The target is the flavodoxin-like domain-containing protein from Limosilactobacillus.

Target sequence: MAKQALILYYSQFGNTARLASKIHEATGADIVRIKVPDDTFPLDMEETGKIYQQQLKTHDFPKLVTTLPDLSYYDLILVGGPVWNEEVASPIIALLQQLQEFTGKIAPFSTGWSDTGDYQEDFINNAGKLNVTSGYHILTHGSPAFNEKSLFSWLRKL

Starting binder sequence: MTENDRKQLTRLADALLDAARRAGTGYAAVRRLYEKVAVRREDLTREEMDELYQLAVKFKGASPKGKAFLRMHGDWLDALYRRYQASN

The predicted pose of the binder on its target:
Amino acid sequence: MAKQALILYYSQFGNTARLASKIHEATGADIVRIKVPDDTFPLDMEETGKIYQQQLKTHDFPKLVTTLPDLSYYDLILVGGPVWNEEVASPIIALLQQLQEFTGKIAPFSTGWSDTGDYQEDFINNAGKLNVTSGYHILTHGSPAFNEKSLFSWLRKL
Amino acid sequence: MTENDRKQLTRLADALLDAARRAGTGYAAVRRLYEKVAVRREDLTREEMDELYQLAVKFKGASPKGKAFLRMHGDWLDALYRRYQASN
């Protein structure tokens, strides 16, 4: 495990938050929830999807209302988000833009209901010059498919 | 069940009817749940929510409409499912 680690995550309905909590329990890393303004995404996910697509088209991503801690104390940041349309959710894109001066490792993790698609590749594309490691991407549909052995194996490689 | 939950469950059940029709199985089960939620406007029991959830998992890739819905709304569905499974 890296010397000092920070977990930053966005979660709309709790799936990513539960994975972030498991990572926090496993590592002792500091953990911060990323928030966007309350009116950014409505409860109706069809309308949320339209807003998300417009954000991608215009590159006008939501502002983060969360104040990040001083990143100079960390050499690893684990960045977690839901998989939206097989890709990175817009709050995580906005977060990556704020992290561009960080020189340590960025380790992505994600939760998707039915498929994780090209999340890792899309994350790398949105990360710019950040040093992105291998990620941990899980499906949440049905029974818990979560496997502590696979999570610990990934965390040890970081 | 909130009115937003009923709206979304109705959309899910409708998409699953299409998926079950294409798969040639499960149509009667999905229709029964659809009628309870959308037509009779009743709440689902814990067991019926579990049944609907398992049908969603079974058919997640069986039609374009169902796949699109679950890709967009699956996390919401997980949150709803957890609320039902946590109730007494």

The structures described here are computed rather than measured, so every effect on binding is a prediction.

The first step combines V57T, R71T and G74Y in the binder and gives a large predicted loss. In the starting design, our reference, V57 rests against the target's W113 and H141, R71 forms a salt bridge with its E86, and the G74 backbone hydrogen-bonds to W113. The variant has no reliable modeled placement. A tyrosine may not fit where glycine lies so close to the target, though the two threonines could also contribute.

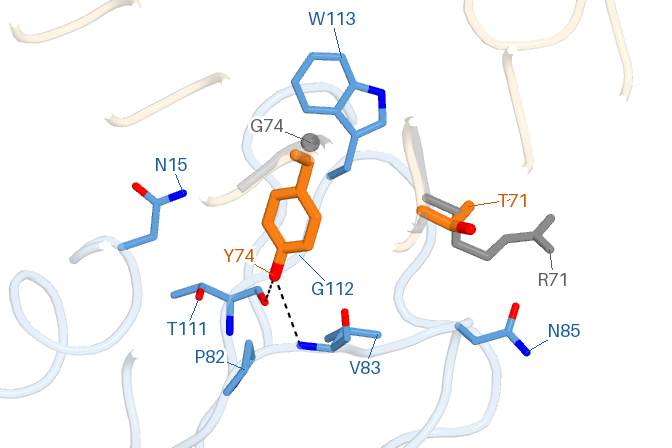
G74Y and R71T near the target's N85 and W113, with old side chains gray, new ones orange and target residues blue. These views use one predicted model apiece and draw its polar contacts as dashes; only those that persist from model to model count as bonds in the text.

K60Q, L70V and G74Q together are predicted to impair binding severely. All three original residues touch the target's W113, with K60 reaching from a loop and the others from helix 4. Changing the side chains around one aromatic ring may spoil its fit, but the model settles on no arrangement that could show this.

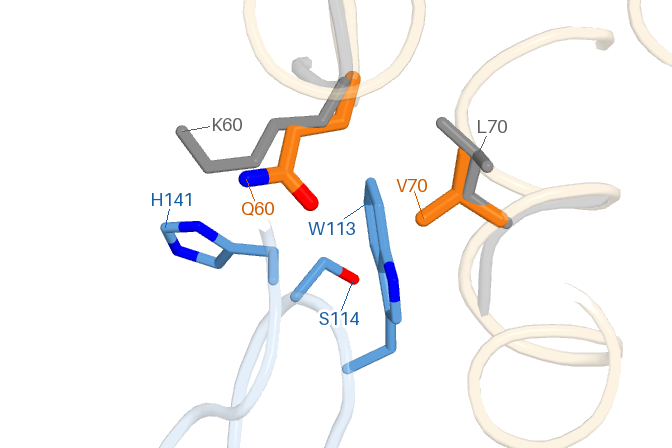
K60Q and L70V, laid onto the earlier pose, beside the target's W113, S114 and H141.

With Y53R, K60P and P64E, predicted affinity decreases. Y53, on binder helix 3, lies against the target's W113 and G142 and hydrogen-bonds to both, while P64 has no lasting contact. Arginine lacks tyrosine's ring, and proline lacks lysine's reach. Either could matter, although the variant's position is too uncertain to tell.

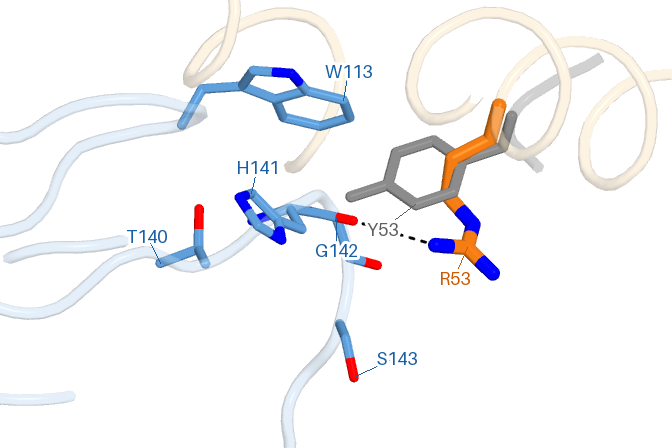
Y53R near the target's W113, H141 and G142.

D75S alone is expected to reduce affinity. On helix 4, the aspartate touches the target's F13 and hydrogen-bonds to N15; serine retains only the F13 contact. Binder Y53 also trades a hydrogen bond to the target's G142 for one to H141. The shorter, neutral side chain seems a poorer partner for the N15 amide.

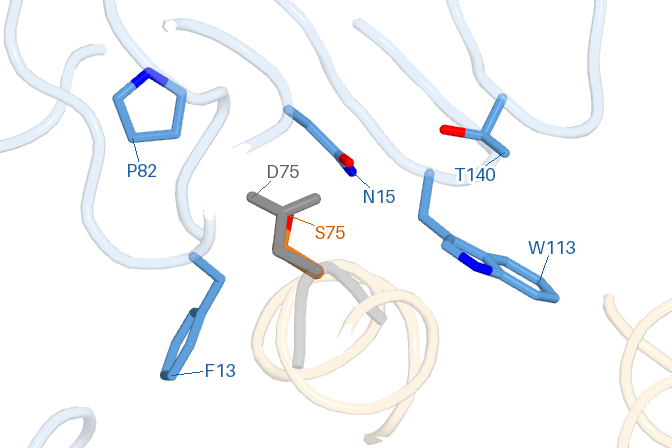
D75S beside the target's F13 and N15.

A large predicted loss follows L70I, D75V and R82W, all on helix 4. The reference uses L70 against the target's W113, D75 to hydrogen-bond with N15, and R82 to bond with both N15 and the F13 backbone. No dependable complex emerges. Hydrophobic replacements plausibly leave this polar patch unsatisfied.

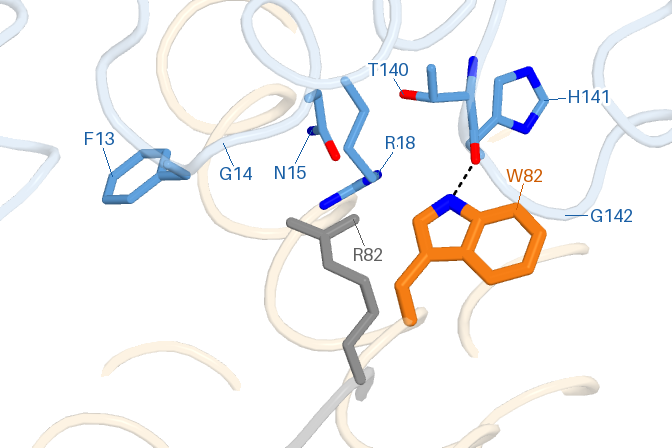
R82W near the target's F13, N15 and R18.

A68G is predicted to improve binding greatly and becomes the reference. Neither residue at this helix 4 position makes steady contact with the target. Elsewhere, binder Q8 gains a hydrogen bond to the target's L43 backbone and M72 reaches T48, while R71 exchanges its E86 salt bridge for a backbone bond with N85. Removing a methyl group may let the helix settle differently, an indirect effect that the contacts cannot confirm.

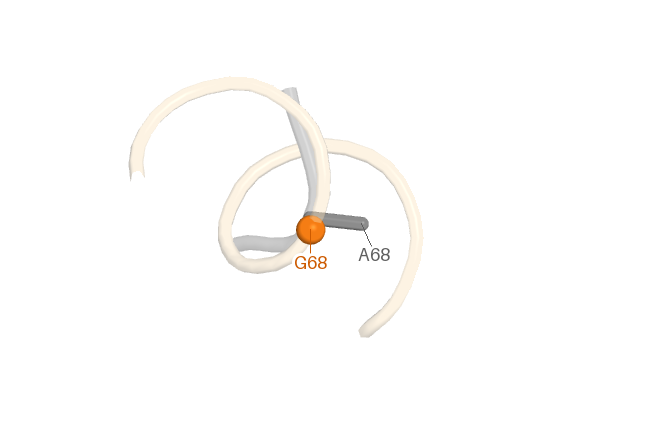
A68G, with no target residue close enough to be drawn.

Adding T10V, G66L and H73S increases predicted affinity, and all three swaps pass into the reference. Positions 10 and 66 stay clear of the target. H73 had packed against the target's M45 and E46 and bonded to the E46 backbone, whereas serine only grazes them. Lost contacts do not explain a gain; leucine's stronger helical preference might help, but no swap is tested separately.

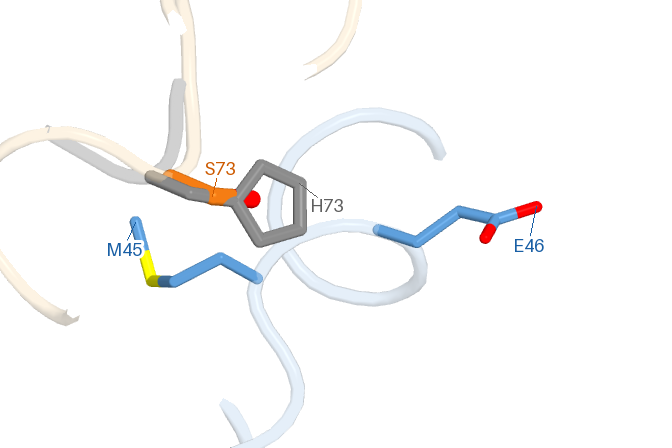
H73S beside the target's M45 and E46.

K67L leaves predicted affinity essentially unchanged and is not kept. The helix 4 lysine only brushes the target's E86 and D115, and leucine has no stable contact. Opposite charges this loosely associated apparently contribute little.

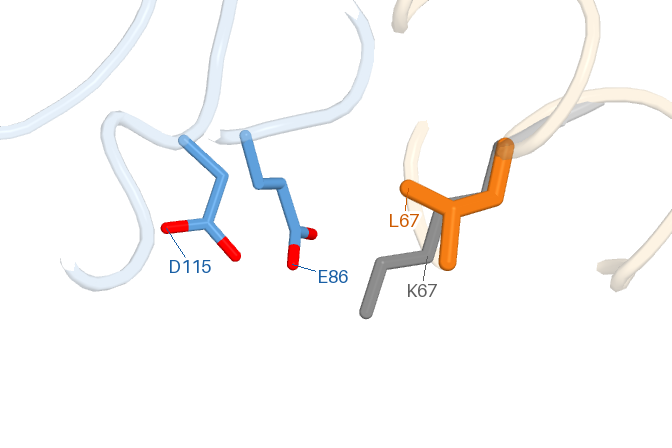
K67L near the target's E86 and D115.

The R11Y variant is less likely to bind, by the model. From helix 1, arginine forms salt bridges with the target's D44 and E46. Tyrosine still lies against E46 but makes neither bridge, suggesting that this acidic patch needs positive charge as well as a surface to touch.

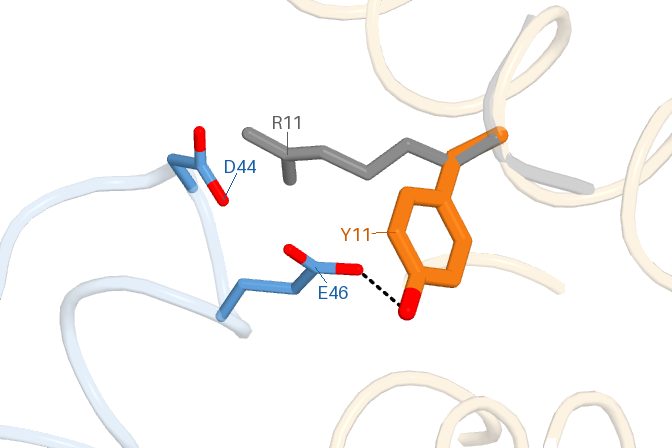
R11Y facing the target's D44 and E46.

D78H makes little difference to predicted binding, so the reference stands. The helix 4 aspartate hydrogen-bonds to the target's N15, W113 and T140, while histidine simply packs against the last two. Binder R82 loses its hydrogen bonds too, and R71 gains one to the target's N85. That new bond and the ring's packing may offset the losses.

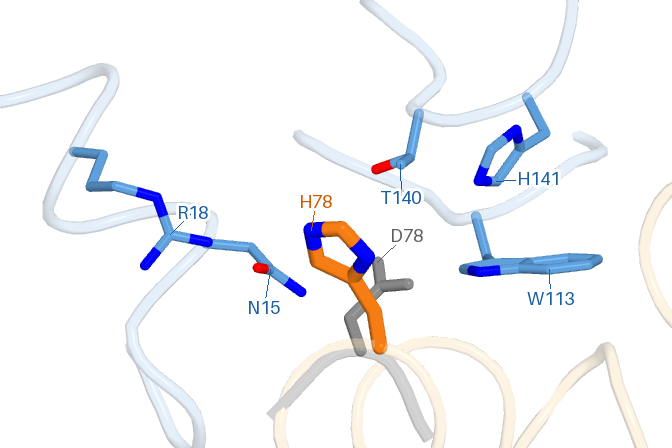
D78H among the target's N15, W113 and T140.

Combining K67H, S73M and R82Q is expected to reduce affinity sharply. H67 makes no persistent contact, M73 meets the target's M45, and Q82 stays against R18 without arginine's bonds to F13 and N15. The binder shifts, breaking the salt bridge between its K7 and the target's D44. Added bulk at 73 or shorter reach at 82 could each be involved.

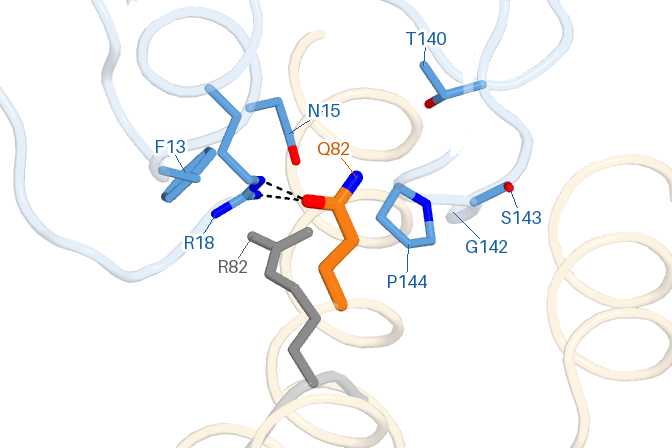
R82Q near the target's F13, N15 and R18.

Predicted affinity also decreases steeply with V57Y, M72L and R82Y. Y57 keeps the target's H141 but loses W113, and Y82 has no steady partner. Leucine at 72 retains the target's G49 and W84 and picks up M45, but gives up T48 and N85. Methionine's flexible chain may suit that surface better, though three sites change at once.

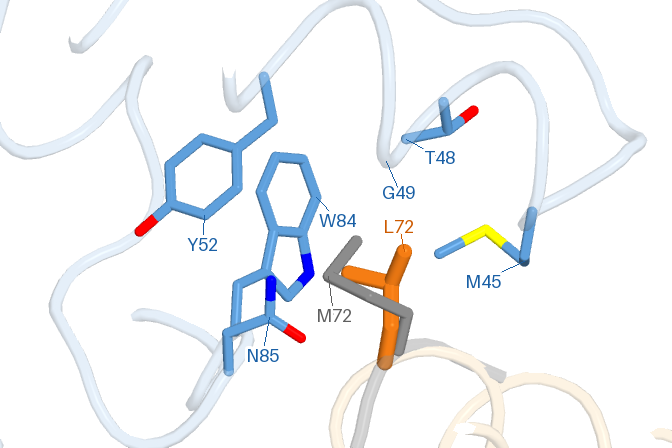
M72L among the target's M45, T48, G49, W84 and N85.

Q8Y, R11E and R82S produce a large predicted loss. Y8 actually extends glutamine's contacts along the target's L43, D44 and M45. However, E11 puts a negative charge beside D44 and E46, and S82 no longer engages the target. Repulsion is a likely contributor, consistent with the earlier result for tyrosine at 11.

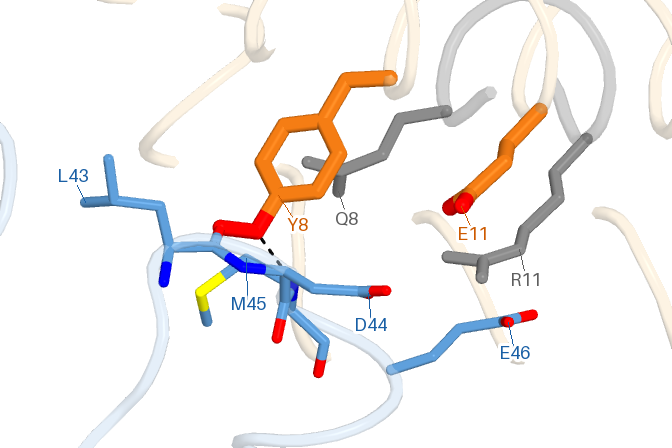
Q8Y and R11E beside the target's L43, D44, M45 and E46.

A56M, on helix 3, is predicted to impair binding. Alanine scarcely reaches the target's W113, and methionine packs against it. Meanwhile, binder D75 loses the target's F13, and D78 loses its bond to N15. The extra bulk may disturb the way helix 4 sits.

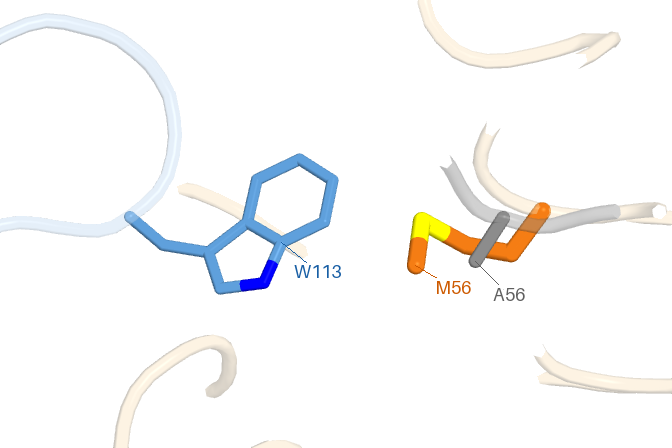
A56M beside the target's W113.

With S73D, G74K and A79V, the binder is far less likely to bind, by the model. S73 and G74 had only light contacts; now D73 reaches the target's P82 and W113 backbone, and K74 forms a salt bridge with E46. V79 largely loses alanine's contact with the target's F13, and binder R11 loses its own bridge to E46. The new contacts appear to come at the cost of the established arrangement.

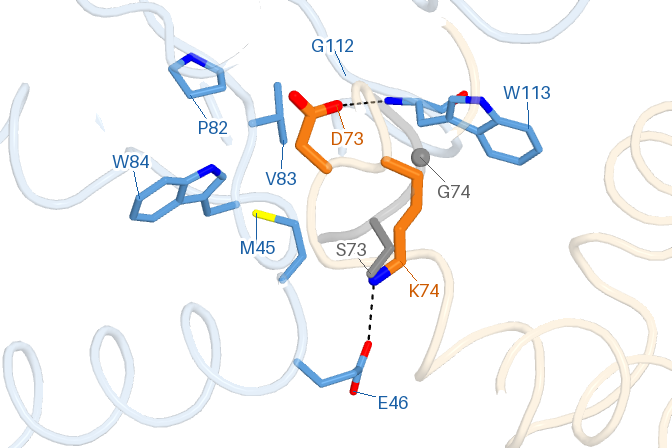
S73D and G74K, with the old binder laid onto the new pose, near the target's E46, P82 and W113.

L70N brings a predicted loss. Asparagine still touches the target's W113, but binder K60 loses that ring, and D78 loses its hydrogen bonds to W113 and T140. A polar amide is probably a poorer match than leucine for the tryptophan's broad, nonpolar face.

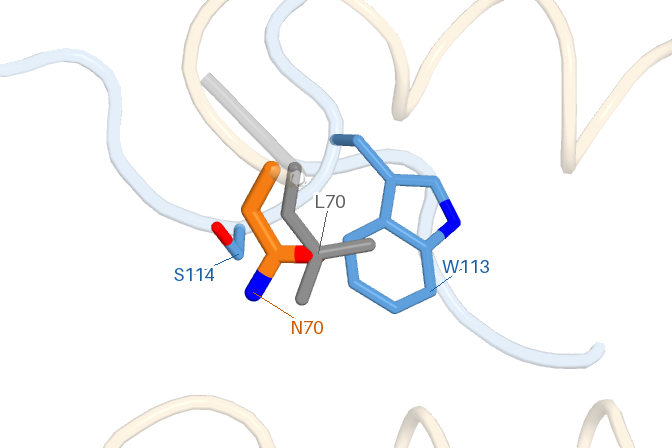
L70N beside the target's W113 and S114.

For A79L, predicted binding holds about level, and alanine stays. Both side chains rest against the target's F13, so this helix 4 site seems to accommodate a larger hydrophobic group without benefiting from it.

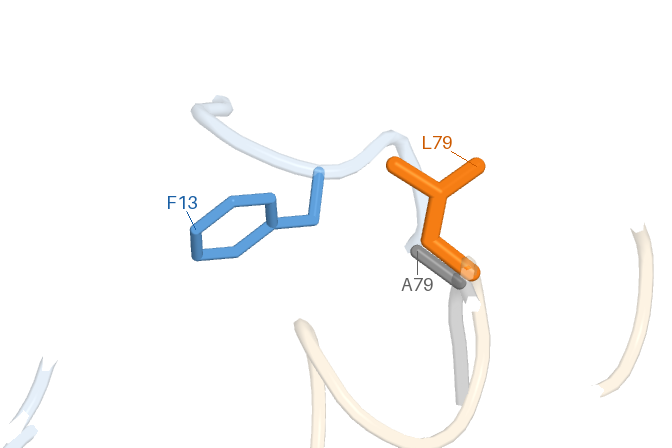
A79L next to the target's F13.

A19G, K60R and Q85M together have no appreciable predicted effect and are not carried forward. Binder positions 19 and 85 make no sustained target contact. Arginine at 60 keeps the packing on the target's W113 and lies against H141 in place of lysine's bond to its backbone, while binder D78 loses its bond to the target's N15. Either long, basic side chain seems workable in this loop.

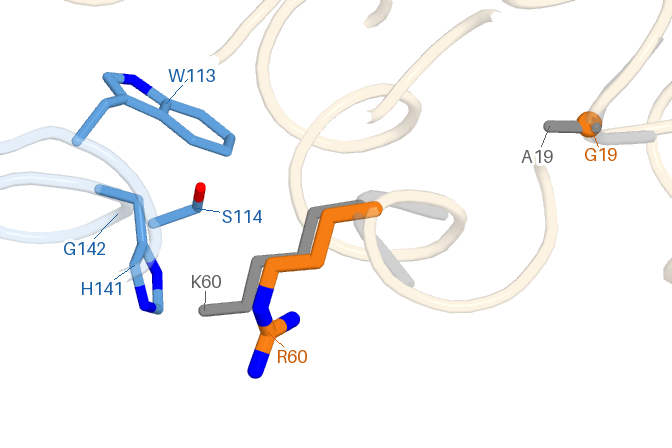
K60R and A19G, shown with the target's W113, S114, H141 and G142.

The best design carries T10V, G66L, A68G and H73S. It has a confidently modeled interface and a large predicted gain over the start.

Final binder sequence: MTENDRKQLVRLADALLDAARRAGTGYAAVRRLYEKVAVRREDLTREEMDELYQLAVKFKGASPKLKGFLRMSGDWLDALYRRYQASN

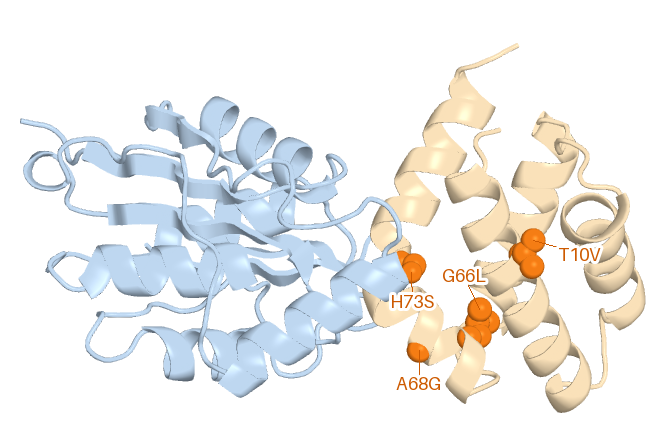
The whole final complex, with the target pale blue, the binder pale orange and the changed side chains as orange spheres.

The predictions favor a binder that surrounds the target's W113 with Y53, V57, a long basic residue at 60 and a hydrophobic leucine at 70. They favor positive charge at binder positions 7 and 11, facing the target's D44 and E46, with Q8 bonding to the nearby backbone and M72 spanning T48, G49, W84 and N85. At the target's F13 and N15, aspartate at binder position 75 is preferred to serine, while 78 accepts aspartate or histidine and 79 accepts alanine or leucine. R82 and G74 look worth preserving, although their replacements always come with other swaps.

Small residues are favored at binder positions 56 and 68, and possibly 73. The model argues against removing or reversing the charge at 11, putting a polar amide at 70, or adding bulk beside the target's W113 merely to make another contact.